# Side-chain swaps in a nanobody against a TusA family sulfurtransferase

The starting nanobody covered one face of a helix and a neighbouring strand on its target, a sulfurtransferase TusA family protein. All structures and outcomes were computed by a predictive model rather than measured.

Target sequence: MVRHIVDARGSFCPGPITELIKTYRKAQTGDEIELLATDPAAKSDVAAWAAKSKNEVVEVKDEEGYIKIVIRVLSKGS

Starting nanobody: QVQLVESGGGVVQTGDSLMLSCTVSGHISGDYANGWFRQTPRKQREFVAAITWSDGNTIYGNSVKGRFTVSRDNAKNMVYLRMNSLKPEDTAVYFCAVLLLFGAPSRTPNLYNYWGQGTQVTVSS

The predicted pose of the binder on its target:
């Protein structure tokens, strides 16, 4: 299991979700992707993407001035 | 404040079916997911099934896939777990839970915001 960190703080929609998806393409099943974001739309965008892509949010934490969202990669081919 | 009450637990034999119900009361703004988890005395809570409230999208734990069905009745604020082909390994306290994440379901118990008190299911050999 590898945890990939995507720091998208300071970027606006669709920046955080775009960077998450780029990292997802490099990740393997079983990996985690930790997204750091300040855009208020990031939580809902990531939740919608995870549901549609059959991947899963496993952590949501409100930090000081930003949020941390962690996704588990469940499906993407070998 | 959201409250969850499970019902329908009991003692059954291997191969039997049982349906659990969960009444969801209180105010929830926006879309959410309902989850079912189960716990035995020696283990962490195991994910069973979840369903998105608005569109009925479902996910299942590997150990119950094909045997259990989660469903909901929006008008009654009820969630159901139909358990078929029960095995002794299914013996546990079953918990209903709610996840406030825009309808996204999850297998991760620590994400869930509200929990019921649980109902015992015992499957004898």
């Amino acid at each position: 299991m590898v945890r990939h960190i995507v720091d998208a703080r300071g970027s606006f929609c669709p920046g955080p979700i775009t960077e998450l998806i780029k990292t997802y393409r490099k990740a393997q099943t079983g990996d985690e992707i930790e997204l750091l974001a300040t855009d208020p739309a990031a939580k809902s965008d990531v939740a919608a993407w995870a549901a549609k892509s059959k991947n899963e949010v496993v952590e949501v934490k409100d930090e000081e001035g930003y949020i941390k969202i962690v996704i588990r990669v469940l499906s993407k081919g070998s | 404040q959201v409250q969850l009450v499970e019902s329908g637990g009991g003692v059954v034999q291997t191969g039997d079916s049982l349906m659990l119900s969960c009444t969801v009361s209180g105010h929830i703004s926006g879309d959410y997911a309902n989850g079912w988890f189960r716990q035995t005395p020696r283990k962490q809570r195991e994910f069973v099934a979840a369903i998105t409230w608005s569109d009925g999208n479902t996910i299942y734990g590997n150990s119950v896939k094909g045997r259990f069905t989660v469903s909901r009745d929006n008008a009654k604020n009820m969630v159901y777990l139909r358990m078929n082909s029960l095995k002794p390994e299914d013996t546990a306290v079953y918990f209903c839970a709610v996840l406030l994440l825009f309808g996204a379901p999850s297998r991760t118990p620590n994400l869930y915001n509200y929990w019921g008190q649980g109902t015992q299911v015992t499957v004898s050999s």

Both chains are numbered sequentially, without an antibody scheme. The binder's CDR3 loop met target Lys43, Ser44 and Ala47 on the helix and Glu56 to Val60 on the strand. Each mutant carried one binder swap and was compared with the reference, the best design up to that point.

## 1. T108V

Carrying T108V, the binder formed a far weaker predicted interaction than the reference. Thr108 of CDR3 had rested against target Val58, whereas the mutant could not be placed reliably. Valine has nearly the same shape, so the missing hydroxyl may have mattered, although the contacts did not show why.

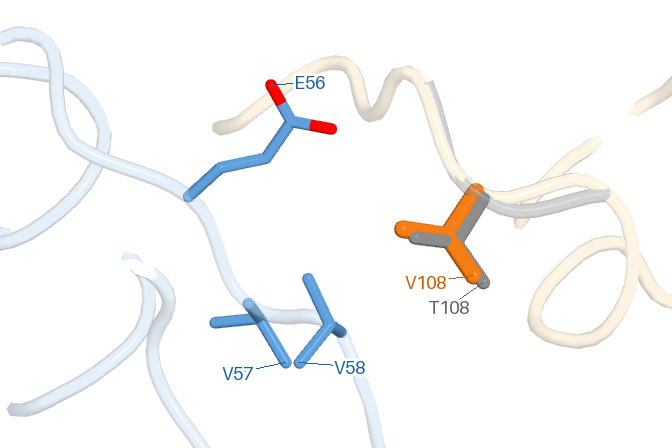
T108V overlaid on the earlier pose near target Glu56, Val57 and Val58, with the old side chain gray, the new one orange and target residues blue. These views use one predicted model apiece and draw its polar contacts as dashes; the description keeps to bonds found in a majority of the models.

## 2. P105L

In silico, the P105L mutant's affinity improved greatly, and it became the reference. Pro105 of CDR3 had only grazed target Glu56, while Leu105 formed a main-chain hydrogen bond with the backbone of target Val57. Replacing proline frees a backbone NH and relaxes the loop, which plausibly allowed this pairing.

Binder Asn57 also gained contact with target Lys54, and binder Ala104 with target Val57, while binder Arg107 approached the like-charged target Arg72. Binder Leu101 and Phe102 left target Lys43, and binder Ser106 lost its hydrogen bond to target Glu56.

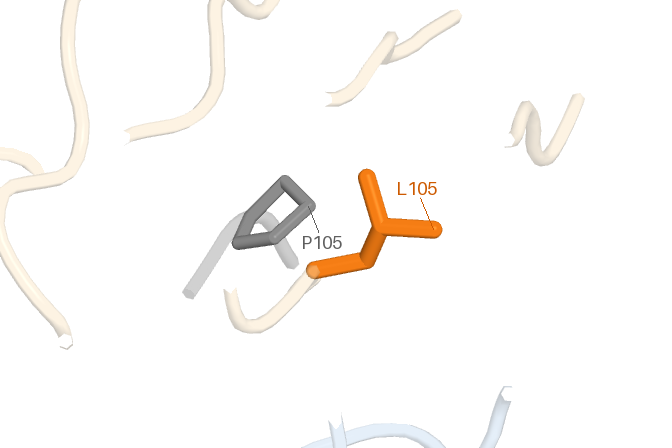
P105L, with no target residue close enough to be drawn.

## 3. I59V

For I59V, the result was a decline in predicted binding. Ile59 of CDR2 had brushed target Leu74, and the shorter valine kept no consistent contact. Even this marginal reach may have been useful.

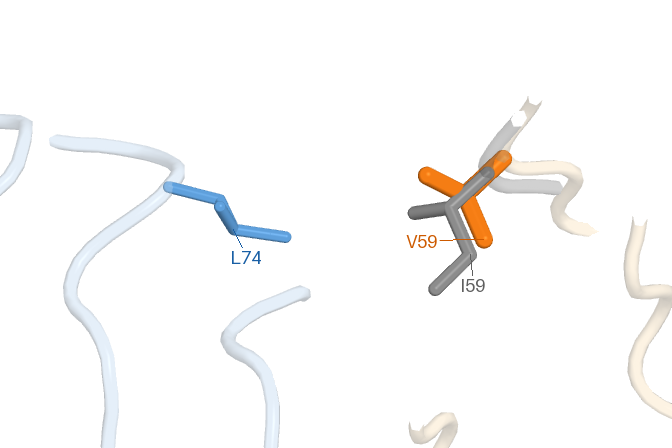
I59V beside target Leu74.

## 4. R107F

Incorporating R107F sharply reduced predicted affinity. Arg107 of CDR3 had lain against target Glu56, holding it through a salt bridge and a backbone hydrogen bond. The mutant had no dependable bound structure, possibly because an uncharged ring cannot pair with the carboxylate.

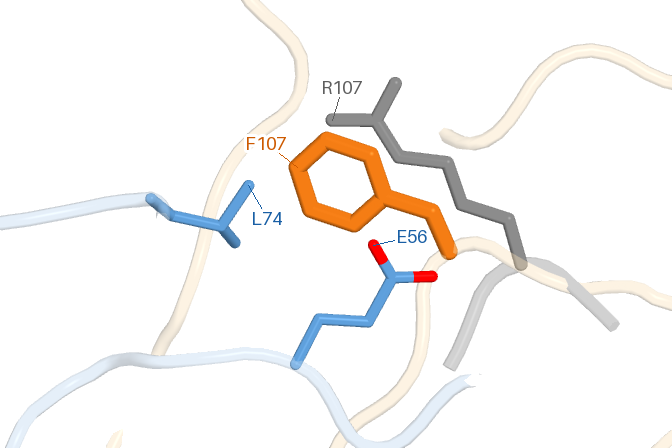
R107F near target Glu56 and Leu74.

## 5. T108D

T108D rendered the binder less potent in the model. In the current reference, Thr108 hydrogen-bonded to the backbone of target Val58. Asp108 only skimmed that residue, and binder Leu111 lost contact with target Val57. A carboxylate normally cannot donate a hydrogen bond and may have been unwelcome beside this acidic strand.

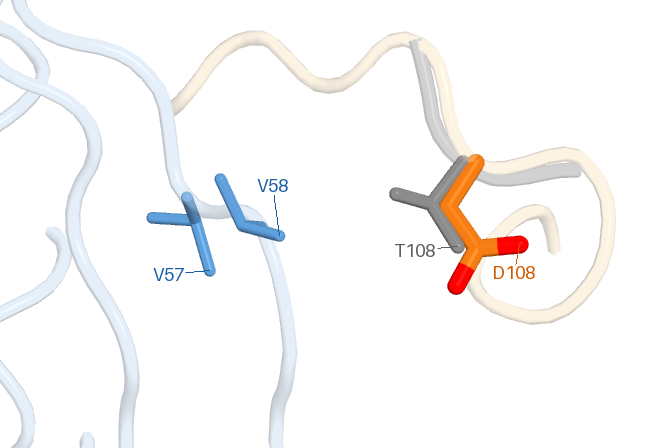
T108D near target Val57 and Val58.

## 6. S106K

With S106K, the modelled interaction was much weaker than that of the reference. Ser106 of CDR3 had hydrogen-bonded to the backbone of target Val57, but no credible arrangement emerged for the mutant. Lysine was probably too long for a position so close to the strand.

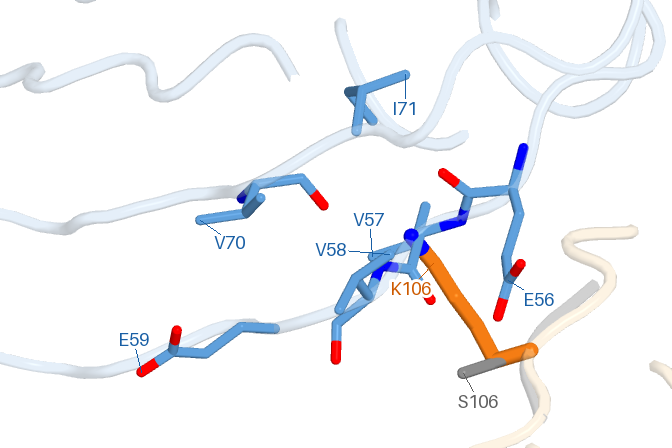
S106K overlaid on the earlier pose beside target Glu56 to Glu59, Val70 and Ile71.

## 7. I59M

The I59M mutant's computed affinity was about on par with the reference, and the swap was not kept. Methionine traded isoleucine's light contact with target Leu74 for packing against target Glu56. Unlike valine, it was apparently long enough to reach the target.

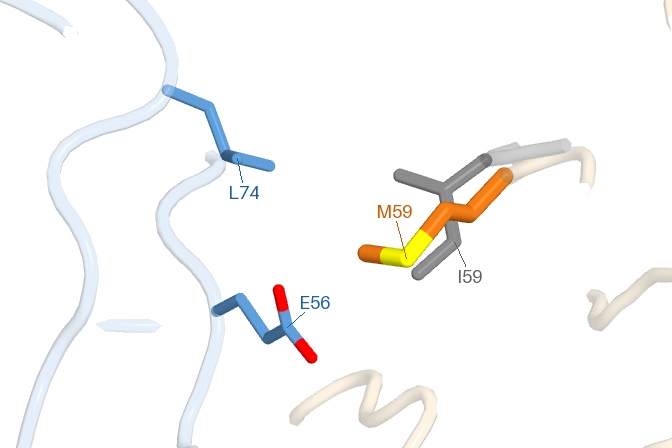
I59M near target Glu56 and Leu74.

## 8. L101T

Predicted binding deteriorated severely with L101T. Leu101 of CDR3 had bridged target Ala47 on the helix and Val57 on the strand, whereas the mutant's placement was uncertain. The shorter, more polar threonine probably covered this hydrophobic patch poorly.

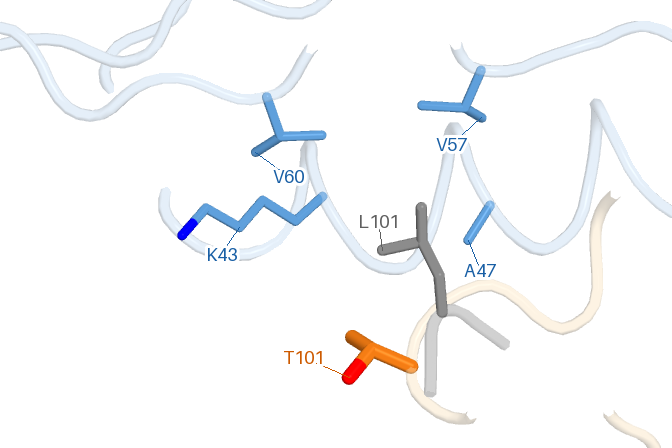
L101T near target Lys43, Ala47, Val57 and Val60.

## 9. S106Y

Introducing S106Y greatly lowered predicted affinity. The model found no reliable complex once tyrosine replaced the serine that bonded to target Val57. Tyrosine retains a hydroxyl but carries it much farther out, so this result, like that for lysine, suggested a size limit.

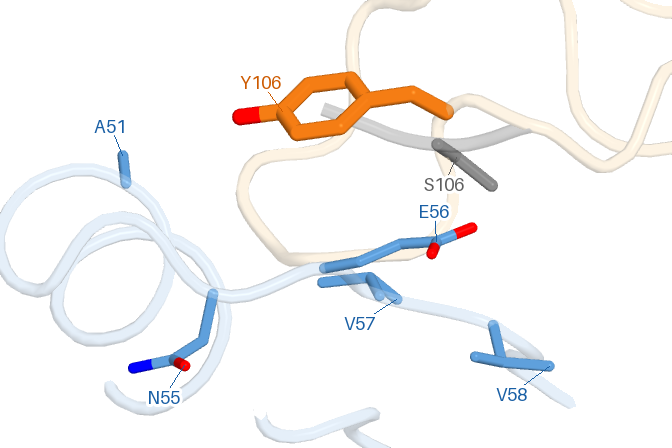
S106Y overlaid on the earlier pose beside target Ala51 and Asn55 to Val58.

## 10. T108N

T108N made the binder more potent in the prediction and was carried forward. Like threonine, Asn108 hydrogen-bonded to the backbone of target Val58, and binder Phe102 gained contact with target Ala48. Together with valine and aspartate, this suggested a preference for a neutral hydrogen-bonding side chain. Its advantage over threonine may have come from a small shift of the loop.

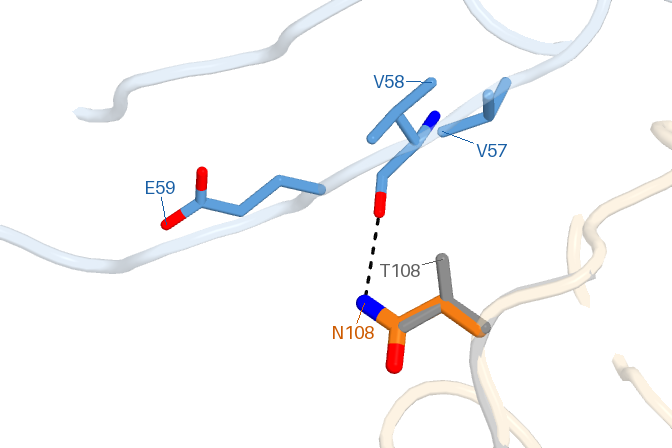
T108N beside target Val57, Val58 and Glu59.

## 11. N57F

Carrying N57F, the binder formed a stronger predicted interaction and became the new reference. Asn57 of CDR2 had contacted target Lys54 alone, while Phe57 also reached target Leu74. The ring plausibly suited both the leucine and the lysine's aliphatic stem. In addition, binder Asp55 gained a salt bridge with target Lys54, binder Ala104 met target Ala47, and binder Leu105 settled against target Glu56.

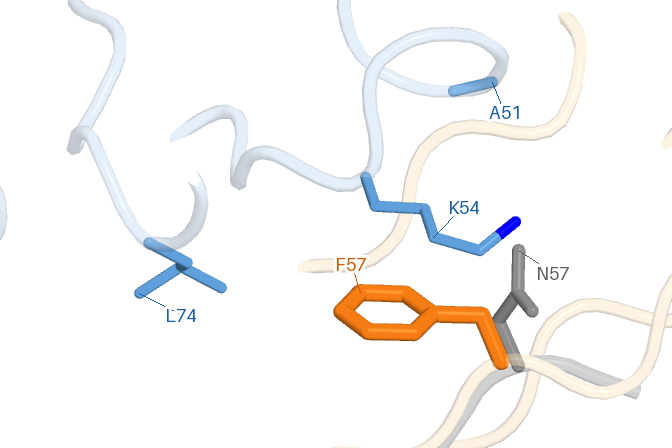
N57F near target Ala51, Lys54 and Leu74.

## 12. F102S

In silico, the F102S mutant's affinity roughly equalled that of the reference, which was retained. Phe102 of CDR3 had covered target Ser44, Ala47 and Ala48, and serine still touched the alanines. The ring therefore seemed dispensable on this stretch of helix.

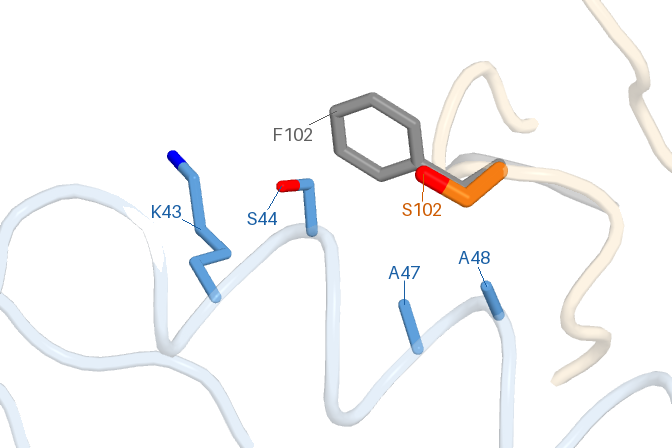
F102S beside target Lys43, Ser44, Ala47 and Ala48.

## 13. L105E

For L105E, predicted binding fell steeply. Leu105 had leaned on target Glu56 and paired with the backbone of target Val57, but the mutant could not be positioned with confidence. Glutamate also has a backbone NH, so its charge next to target Glu56 was the likelier cause.

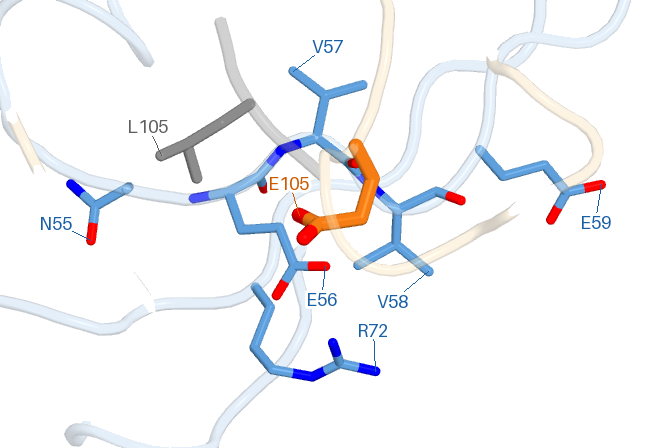
L105E overlaid on the earlier pose beside target Asn55 to Glu59 and Arg72.

## 14. F102Y

Incorporating F102Y left predicted affinity essentially unaltered, and phenylalanine stayed. Tyrosine covered the same target residues, Ser44, Ala47 and Ala48. With the serine result, this suggested tolerance of both size and polarity.

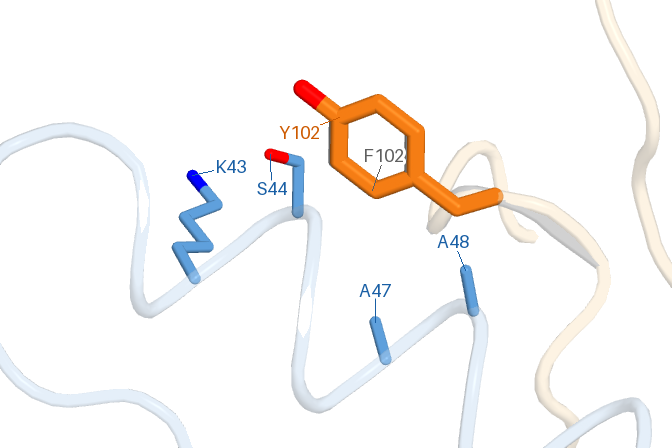
F102Y beside target Lys43, Ser44, Ala47 and Ala48.

## 15. L111V

L111V rendered the binder less potent in the model. Leu111 of CDR3 had nestled against target Val57, Glu59 and Val60, whereas valine made only glancing contact with target Val58, Glu59 and Val60. It was probably too short to fill the site.

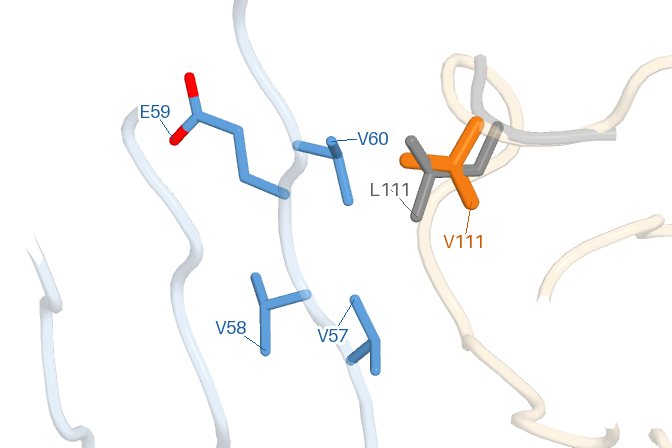
L111V beside target Val57 to Val60.

## 16. R107I

With R107I, the predicted interaction was far weaker than that of the reference. Isoleucine preserved the backbone hydrogen bond and packing with target Glu56 but lost the salt bridge, and binder Leu105 also lost contact with that glutamate. As with phenylalanine, the ion pair apparently outweighed any repulsion between arginine and target Arg72.

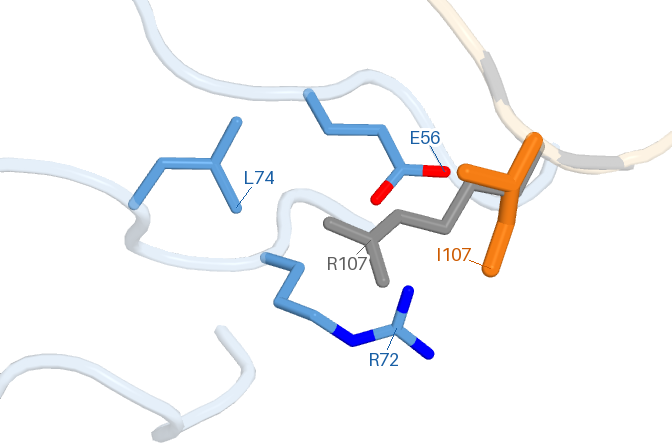
R107I near target Glu56, Arg72 and Leu74.

## 17. L111K

The L111K mutant's computed affinity declined drastically. Leucine's contacts with target Val57, Glu59 and Val60 gave way to a complex that could not be modelled reliably. Despite the nearby glutamate, a charged side chain probably fitted poorly against the valines.

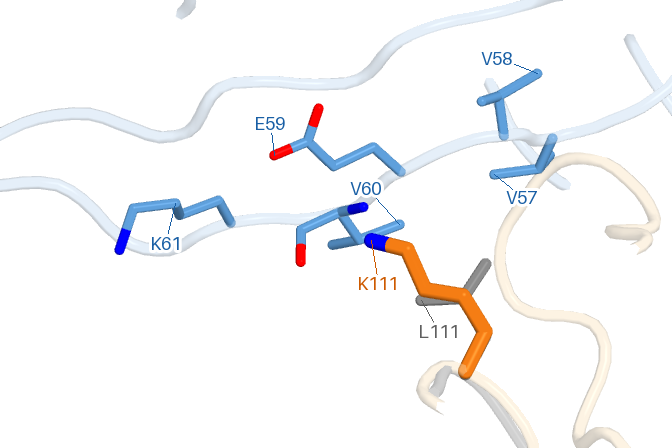
L111K overlaid on the earlier pose beside target Val57 to Lys61.

## Final design and target preferences

The best design combined P105L, T108N and N57F. Its interface was modelled with confidence, and its predicted binding was far better than that of the starting nanobody.

Final nanobody: QVQLVESGGGVVQTGDSLMLSCTVSGHISGDYANGWFRQTPRKQREFVAAITWSDGFTIYGNSVKGRFTVSRDNAKNMVYLRMNSLKPEDTAVYFCAVLLLFGALSRNPNLYNYWGQGTQVTVSS

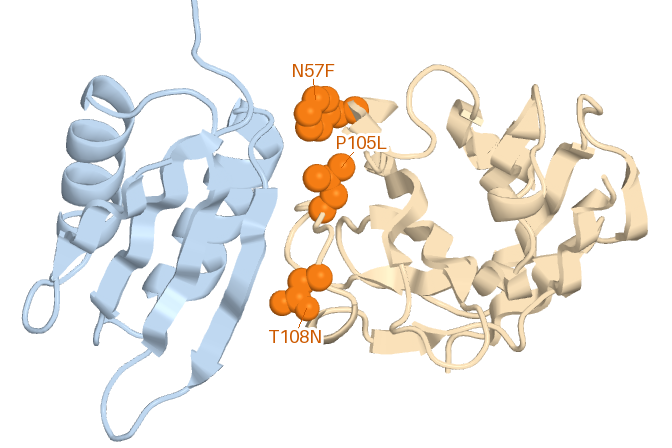
The final complex, with the target pale blue, the binder pale orange and side chains that differ from the start as orange spheres.

The predictions favored a CDR3 that followed the target strand from Glu56 to Val60 and hydrogen-bonded to its backbone. On the binder, this meant leucine at 105, a small serine at 106, arginine at 107 to pair with target Glu56, and a neutral polar residue, preferably asparagine, at 108. Binder leucines at 101 and 111 covered the hydrophobic surface around target Ala47, Val57 and Val60. In CDR2, phenylalanine was favored at 57, against target Lys54 and Leu74, and isoleucine or methionine served at 59. Binder position 102 accepted small and aromatic side chains alike.

The predictions disfavored proline at binder position 105, acidic residues at 105 or 108, bulk at 106, hydrophobic replacements at 107 or 108, shorter side chains at 59, 101 or 111, and lysine at 111.